The target is UbiE, a bacterial C-methyltransferase of ubiquinone and menaquinone biosynthesis; the sequence used may be a single domain of it.

Target sequence: MLLPTRLLCVARAACPSGNLPMVHIPLDELEARQHELAPPFVEMELLPTGVEAYYALGWLHARGRRARLSRCIPRAIDRGNPPQVVRYRLWEPNEFLQQVAPLLPPGRGLDLACGAGREAVYLADLGWQVVAVDRLPDALERGRELQARYAPDAPPIQWLEADLETDWCPAGSFDIITCFFFLHRPLVQRVSEWLRPGGHFLMETFTTIHRAQFGRPSSEARVLRPGELPTLLPSTMTIRHYDEGWHTRGHTARLWAQRRNSEPPVEWIEGTR

Starting binder, a 76-residue minibinder: GEDKERRERFIKFIAKLKELFKKGNIEEIKEYMFEKFKKIDPENAEELKELLEEVSKEEIKDLYKIFEKAFKKFKK

The predicted pose of the binder on its target:
Amino acid sequence: MLLPTRLLCVARAACPSGNLPMVHIPLDELEARQHELAPPFVEMELLPTGVEAYYALGWLHARGRRARLSRCIPRAIDRGNPPQVVRYRLWEPNEFLQQVAPLLPPGRGLDLACGAGREAVYLADLGWQVVAVDRLPDALERGRELQARYAPDAPPIQWLEADLETDWCPAGSFDIITCFFFLHRPLVQRVSEWLRPGGHFLMETFTTIHRAQFGRPSSEARVLRPGELPTLLPSTMTIRHYDEGWHTRGHTARLWAQRRNSEPPVEWIEGTR
Amino acid sequence: GEDKERRERFIKFIAKLKELFKKGNIEEIKEYMFEKFKKIDPENAEELKELLEEVSKEEIKDLYKIFEKAFKKFKK
Repeated sequence: MLLPTRLLCVARAACPSGNLPMVHIPLDELEARQHELAPPFVEMELLPTGVEAYYALGWLHARGRRARLSRCIPRAIDRGNPPQVVRYRLWEPNEFLQQVAPLLPPGRGLDLACGAGREAVYLADLGWQVVAVDRLPDALERGRELQARYAPDAPPIQWLEADLETDWCPAGSFDIITCFFFLHRPLVQRVSEWLRPGGHFLMETFTTIHRAQFGRPSSEARVLRPGELPTLLPSTMTIRHYDEGWHTRGHTARLWAQRRNSEPPVEWIEGTR
Repeated sequence: GEDKERRERFIKFIAKLKELFKKGNIEEIKEYMFEKFKKIDPENAEELKELLEEVSKEEIKDLYKIFEKAFKKFKK
């Protein structure tokens, strides 16, 4: 069971409590494990376990991250011997995914352009059998590390290196497909072919409004025009939710669509006389 | 802006800490660390003093060696 926390311990020796809701990243591992930290807009709390915490605070601030020393040591909640191992994360999967995924029964999932694997690991922890795809080997390696550390008992994730701007297609069909902060318009039209009937597609990425204000992403091809995202869906998909506006990461479009349950099985057609 | 200033202050802190370590006076090193860390977290100054009382020269050496690696990354 993987739960959020803002509490970070950077002690290089044994951390003082295994029963606190915290993440332990020894100071000498902090640079290599930056992908495990909270988003830059979330303030982390450092346990004041030694001078390592003050060094980490300076280093985090120098990198534009928010952090402070904890004034109150959070108390462990004594629940006896719970049947599940509880693990904690500083990092956050996509907020929109966190709103939708718990409403769905787990099945096979496909995370397109998975990056460091936050969404893939989150889905696996919820019980999904995930295939995670990215073109960057270093991102996939960070994803494997993230899975091993935060969800070792979850269903295994299949990490695939592929270029989604080709004619690549996955093996099999899926109950959820996710695509966050990656835009290739032909890909959006193809996802229905990879979904099982009744399967779900979730997408979020930046709009032209975001790029106009912040100058990034650097390419106009990587941002959605107002109202554009729903127009990219094939007719086999219906919209469950769509909105554009200022969200967690900036001005983004968010889409939840579902594949229609419209066709009889092919073998039934072939078997009828 | 503020991120650039914080980065520059951190780089200067690491360079100075290494310089003070080579000179060998543990109490000067602790005083410098106290003044810099107190600016980051003034409300915990007494706790910081207590932590620094137990810091050895070997611990300071290990800590700035970690930051030497990060310091090289900041300069790039």

The site centers on a target helix bearing V51, Y54, Y55, L57, G58, W59, H61, A62 and R63. Around it lie helical residues L27, D28, L30 and E31, strand residue L69, and loop residues including R12, G50 and R71. All structures and outcomes here come from a structural model and remain untested predictions. Each variant is compared with the baseline, the best design up to that point.

The first variant changes the binder from R to V at position 6, N to G at position 44 and F to D at position 74, and is far less likely to bind, by the model. In the starting design, R6 of helix 1 rests on target H61, loop residue N44 grazes the target, and F74 of helix 4 covers target A62 and R63. The variant has no reliable placement. Replacing a packed ring with a small acid may be costly, but the mutations cannot be separated.

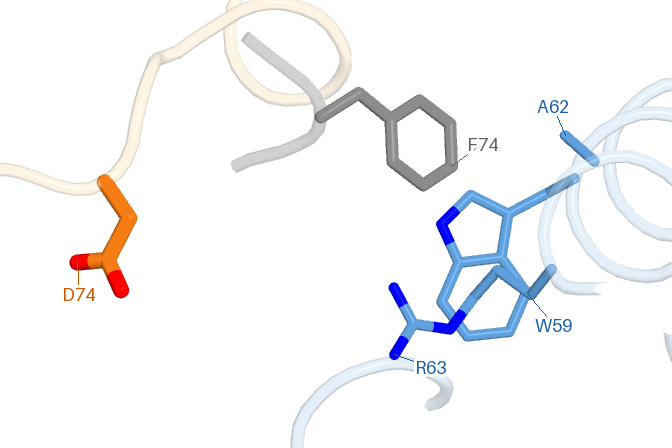
F to D at position 74, laid onto the earlier pose near target W59, A62 and R63, with the old side chain gray, the new one orange and target residues blue. In every panel, a dashed line is a polar contact in that particular model; the text goes by what most predictions agree on, which may be fewer bonds.

With I to F at position 40 and D to A at position 41, predicted affinity increases. At position 40, in helix 2, the ring keeps the contact with target L57 and extends over G58, where the absence of a side chain presumably leaves room. In the following loop, A41 retains target L69 and adds Y54, nonpolar neighbors that plausibly suit a methyl group better than a carboxylate. Binder N44 also engages Y54, although binder E43 loses its salt bridge to target R71. This variant becomes the baseline.

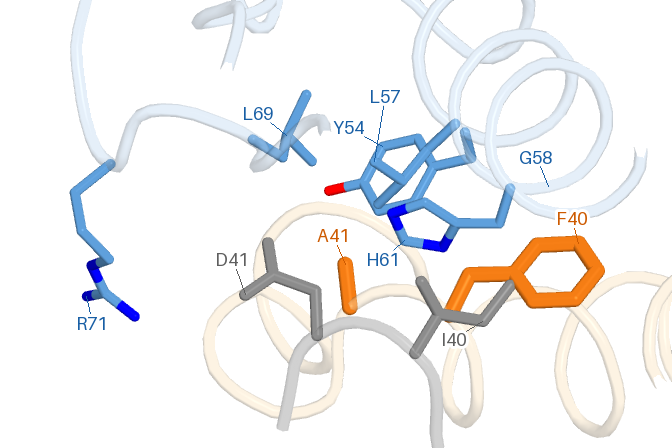
I to F at position 40 and D to A at position 41, with target Y54, L57, G58 and L69.

Changing E to D at position 43 and N to S at position 44 has a strongly negative predicted effect. In the baseline, these loop residues form hydrogen bonds, E43 through its backbone to target R71 and N44 to target Y54 and S70; N44 also packs against Y54 and L69. The model cannot place the variant with confidence. Both side chains are shortened, and serine may be too small to do the work of asparagine.

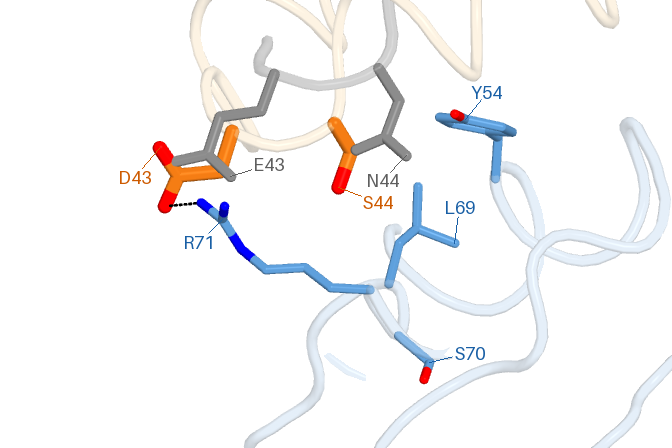
E to D at position 43 and N to S at position 44, with target Y54, L69, S70 and R71.

A variant with F to W at position 67 and F to H at position 74, both in helix 4, scores below the baseline. W67 stays on target Y55 but gives up target L27 and the backbone hydrogen bond to Y55. H74 makes no lasting contact, whereas F74 lies against target W59, A62 and R63. Helix 1 also loses contacts with Y55, suggesting that the bulkier indole disturbs the surrounding packing.

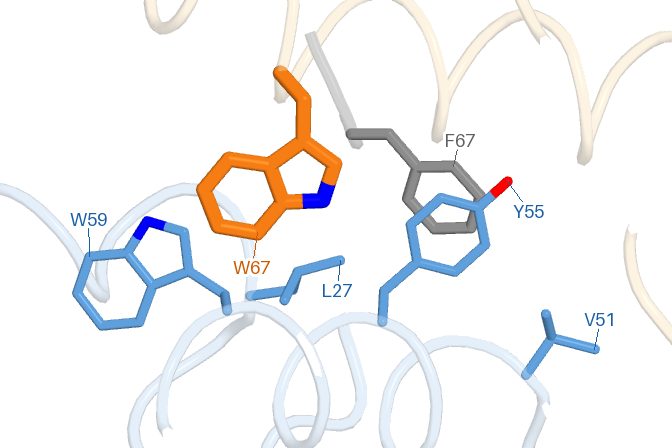
F to W at position 67, with target L27, V51, Y55 and W59.

F to Q at position 40, together with E to R at position 68, is expected to give a much weaker binder. Q40 keeps target L57 and hydrogen-bonds to the backbone of Y54, but no longer covers G58. Position 68, in helix 4, stays off the interface with either residue. The likeliest reading is that a polar bond poorly replaces the ring's nonpolar surface.

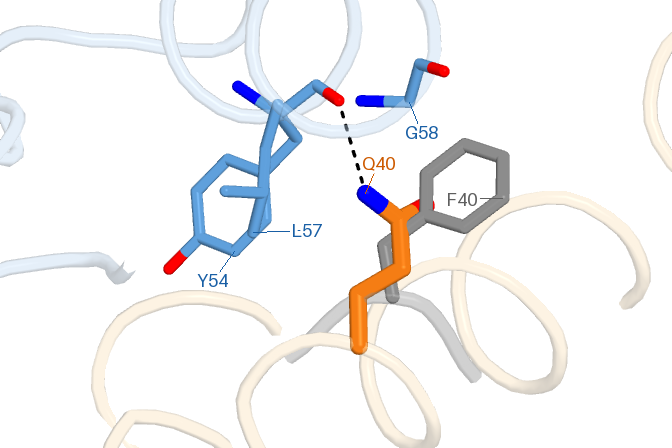
F to Q at position 40, with target Y54, L57 and G58.

When L changes to H at position 51 and I to V at position 66, predicted affinity decreases. In helix 3, H51 retains target G50 and adds a hydrogen bond to the backbone of target P48, while binder E47 loses a salt bridge to target R71. In helix 4, V66 touches the same target residues as isoleucine, R12, L27 and D28, though with less surface to bury. Either mutation could be responsible.

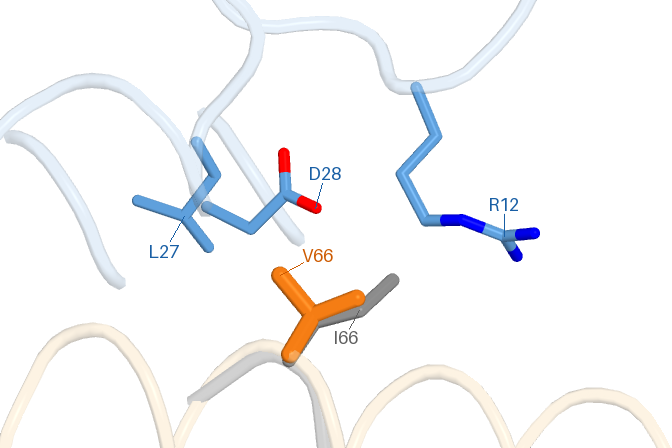
I to V at position 66, with target R12, L27 and D28.

The combination of F to Y at position 10 and F to M at position 71 scores far below the baseline. F10, in helix 1, lies across target Y55, G58, W59 and A62. Y10 hydrogen-bonds to target H61 and leaves Y55 and W59, as though the hydroxyl draws the ring away from its aromatic partners. Binder F13 and I14 also lose Y55. Position 71, in helix 4, only brushes the target before and after.

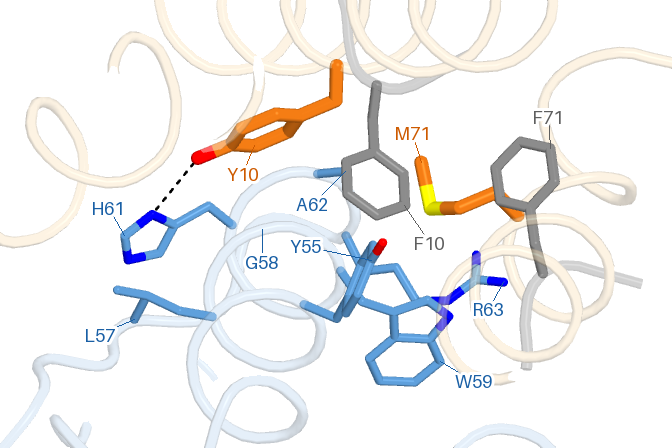
F to Y at position 10 and F to M at position 71, with target Y55, G58, W59, H61 and A62.

For D to I at position 3, F to L at position 37 and F to Y at position 67, the predicted effect is strongly negative. I3, in helix 1, firms up a marginal contact with target G64. L37, in helix 2, holds target Y54 and Y55 but loses V51. Y67 remains on Y55 without reaching target L27, and binder F74 loses target W59. Nonpolar packing seems to loosen at several points, with no single cause established.

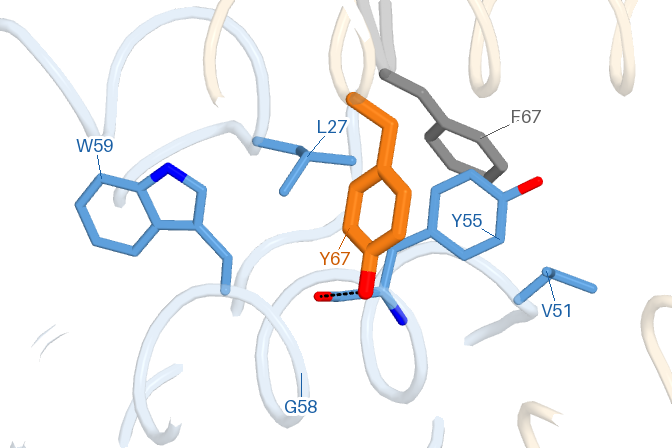
F to Y at position 67, with target L27, Y55 and W59.

A variant carrying K to E at position 4, L to H at position 51 and F to E at position 74 is less likely to bind, by the model. Position 4, in helix 1, has no stable contact either way. H51 again bonds to the backbone of target P48, and binder E47 again loses its salt bridge. E74 pairs with target R63 but abandons W59 and A62, so the new charge pair may not repay the lost packing.

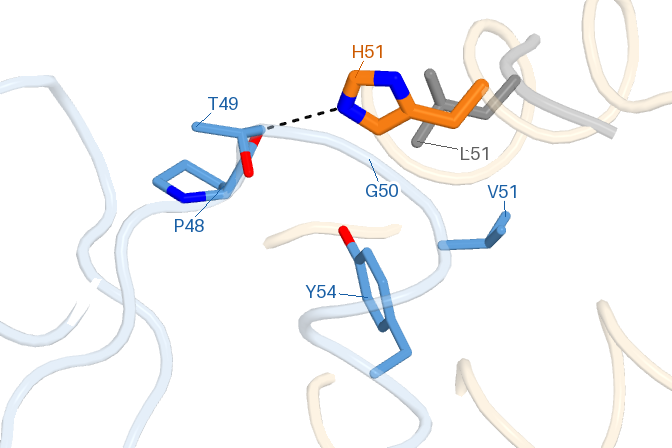
L to H at position 51, with target P48, G50, V51 and Y54.

With F to H at position 37 and I to W at position 66, predicted affinity decreases sharply. In the baseline, F37 sits against target V51, Y54 and Y55, and I66 against target R12, L27 and D28. No dependable pose emerges for the variant. Histidine may be too polar for the first patch, or tryptophan too large for the second.

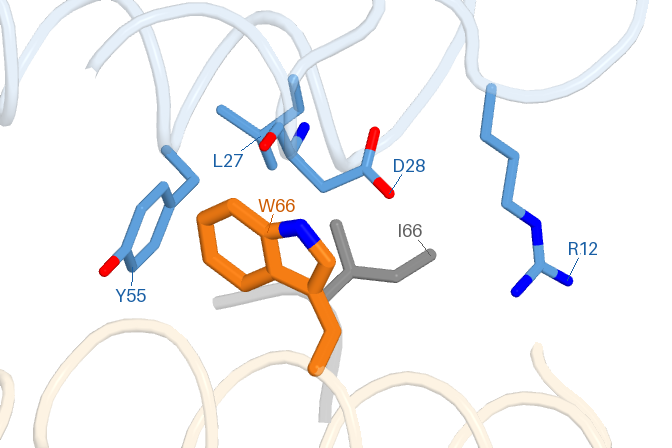
I to W at position 66, laid onto the earlier pose near target R12, L27, D28 and Y55.

E to D at position 59 and F to I at position 71, both in helix 4, yield what is expected to be a stronger binder. D59 forms a salt bridge with target R12 that the longer glutamate does not sustain. I71 has no persistent contact, where phenylalanine only skims target Y55 and W59. Packing on Y55 also shifts from binder F10 and I14 to L17 and M33, so the salt bridge may be only part of the explanation. Both mutations are carried forward.

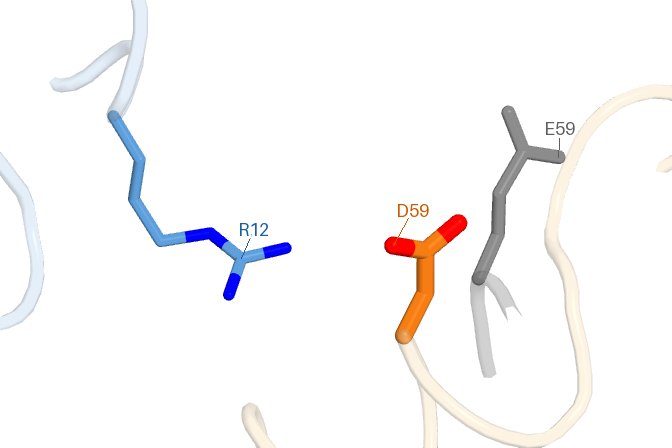
E to D at position 59, with target R12.

The variant with F to S at position 10 and F to L at position 37 is far less likely to bind, by the model. Baseline F10 covers target G58, W59 and A62, and F37 meets target Y54 and Y55. The variant's position on the target is uncertain. Leucine preserves nonpolar character while serine removes most of the side chain, making position 10 the more probable cause.

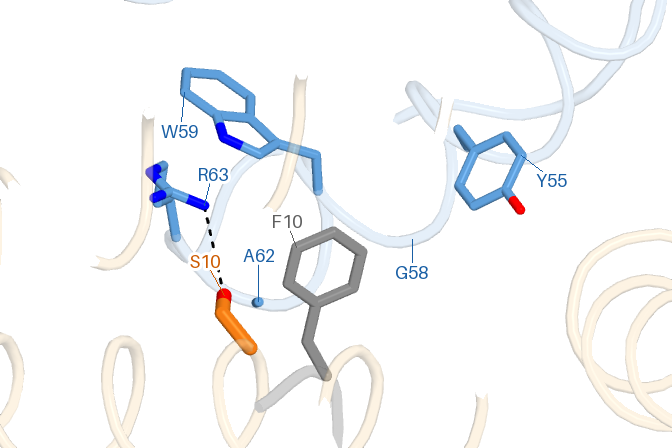
F to S at position 10, with target Y55, G58, W59 and A62.

For F to L at position 37, I to L at position 60 and A to M at position 70, the predicted effect is positive. L37 keeps target Y54 and Y55, showing that leucine can be tolerated here, and position 60 remains away from the target. In helix 4, A70 touches only target E31, whereas M70 reaches L27, L30, Y55 and W59 and makes a backbone hydrogen bond to W59. The flexible methionine appears to fill a hydrophobic pocket, the likeliest source of the gain, though it is not tested alone. This variant replaces the baseline.

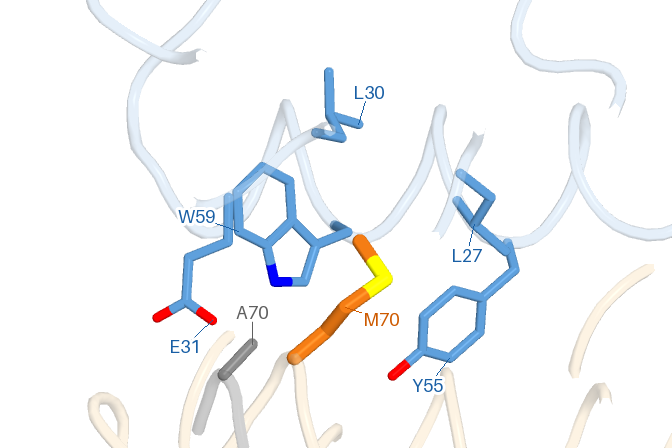
A to M at position 70, with target L27, L30, E31, Y55 and W59.

R to I at position 7, paired with I to F at position 71, scores below the baseline. R7, in helix 1, packs against target A62 and hydrogen-bonds to its backbone; isoleucine lacks the reach and the donor groups, and loses contact. F71 remains peripheral, while binder M70 loses its hydrogen bond to target W59. Either loss may contribute.

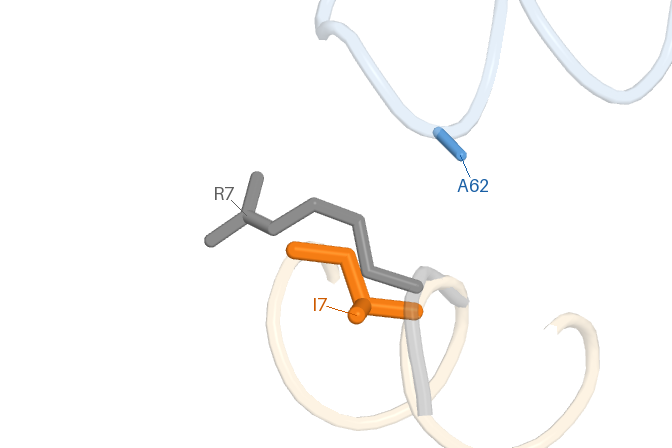
R to I at position 7, with target A62.

With E to Y at position 2 and F to Y at position 67, the design is expected to be a weaker binder. Position 2, in helix 1, does not engage the target, and Y67 preserves the contacts of F67 with target L27 and Y55. The contacts do not explain the result, although burying a hydroxyl could carry a cost.

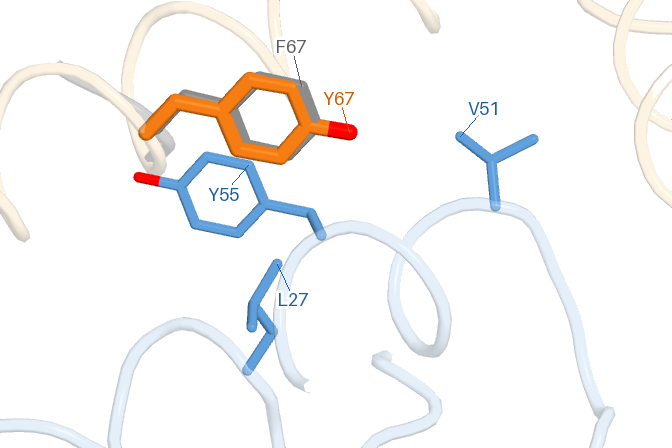
F to Y at position 67, with target L27, V51 and Y55.

The best design overall carries L37, F40, A41, D59, L60, M70 and I71. It scores far above the starting binder and has a confidently predicted interface.

Final sequence: GEDKERRERFIKFIAKLKELFKKGNIEEIKEYMFEKLKKFAPENAEELKELLEEVSKEDLKDLYKIFEKMIKKFKK

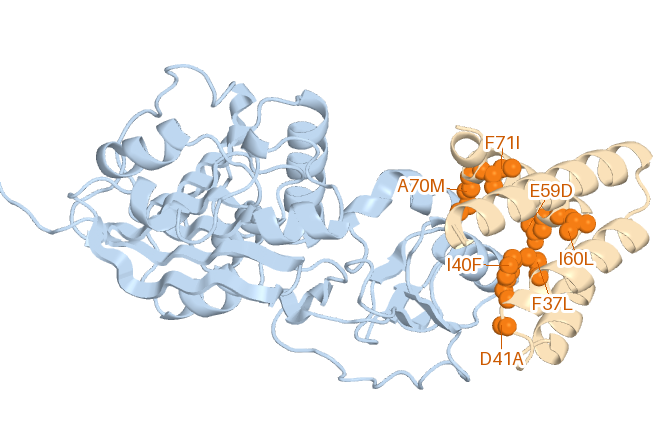
The final complex, with the target pale blue, the binder pale orange and side chains that differ from the start as orange spheres.

For this target, the predictions favor nonpolar coverage of Y54, Y55, G58 and W59. On the binder, that means phenylalanine at positions 10, 40, 67 and 74, leucine or phenylalanine at 37, alanine at 41, leucine at 51, isoleucine at 66 and methionine at 70. Polar support comes from R7, which bonds to target A62, and N44, which bonds to target Y54. Aspartate at 59 accompanies a predicted gain, but its salt bridge to target R12 is not evident in the final design. Because mutations are tested in groups, each preference is an inference. The model disfavors variants that put polar or charged residues at the packing positions, shorten the loop side chains at 43 and 44, or introduce tryptophan at 66 or 67 or tyrosine at 10 or 67, even when new hydrogen bonds or salt bridges appear.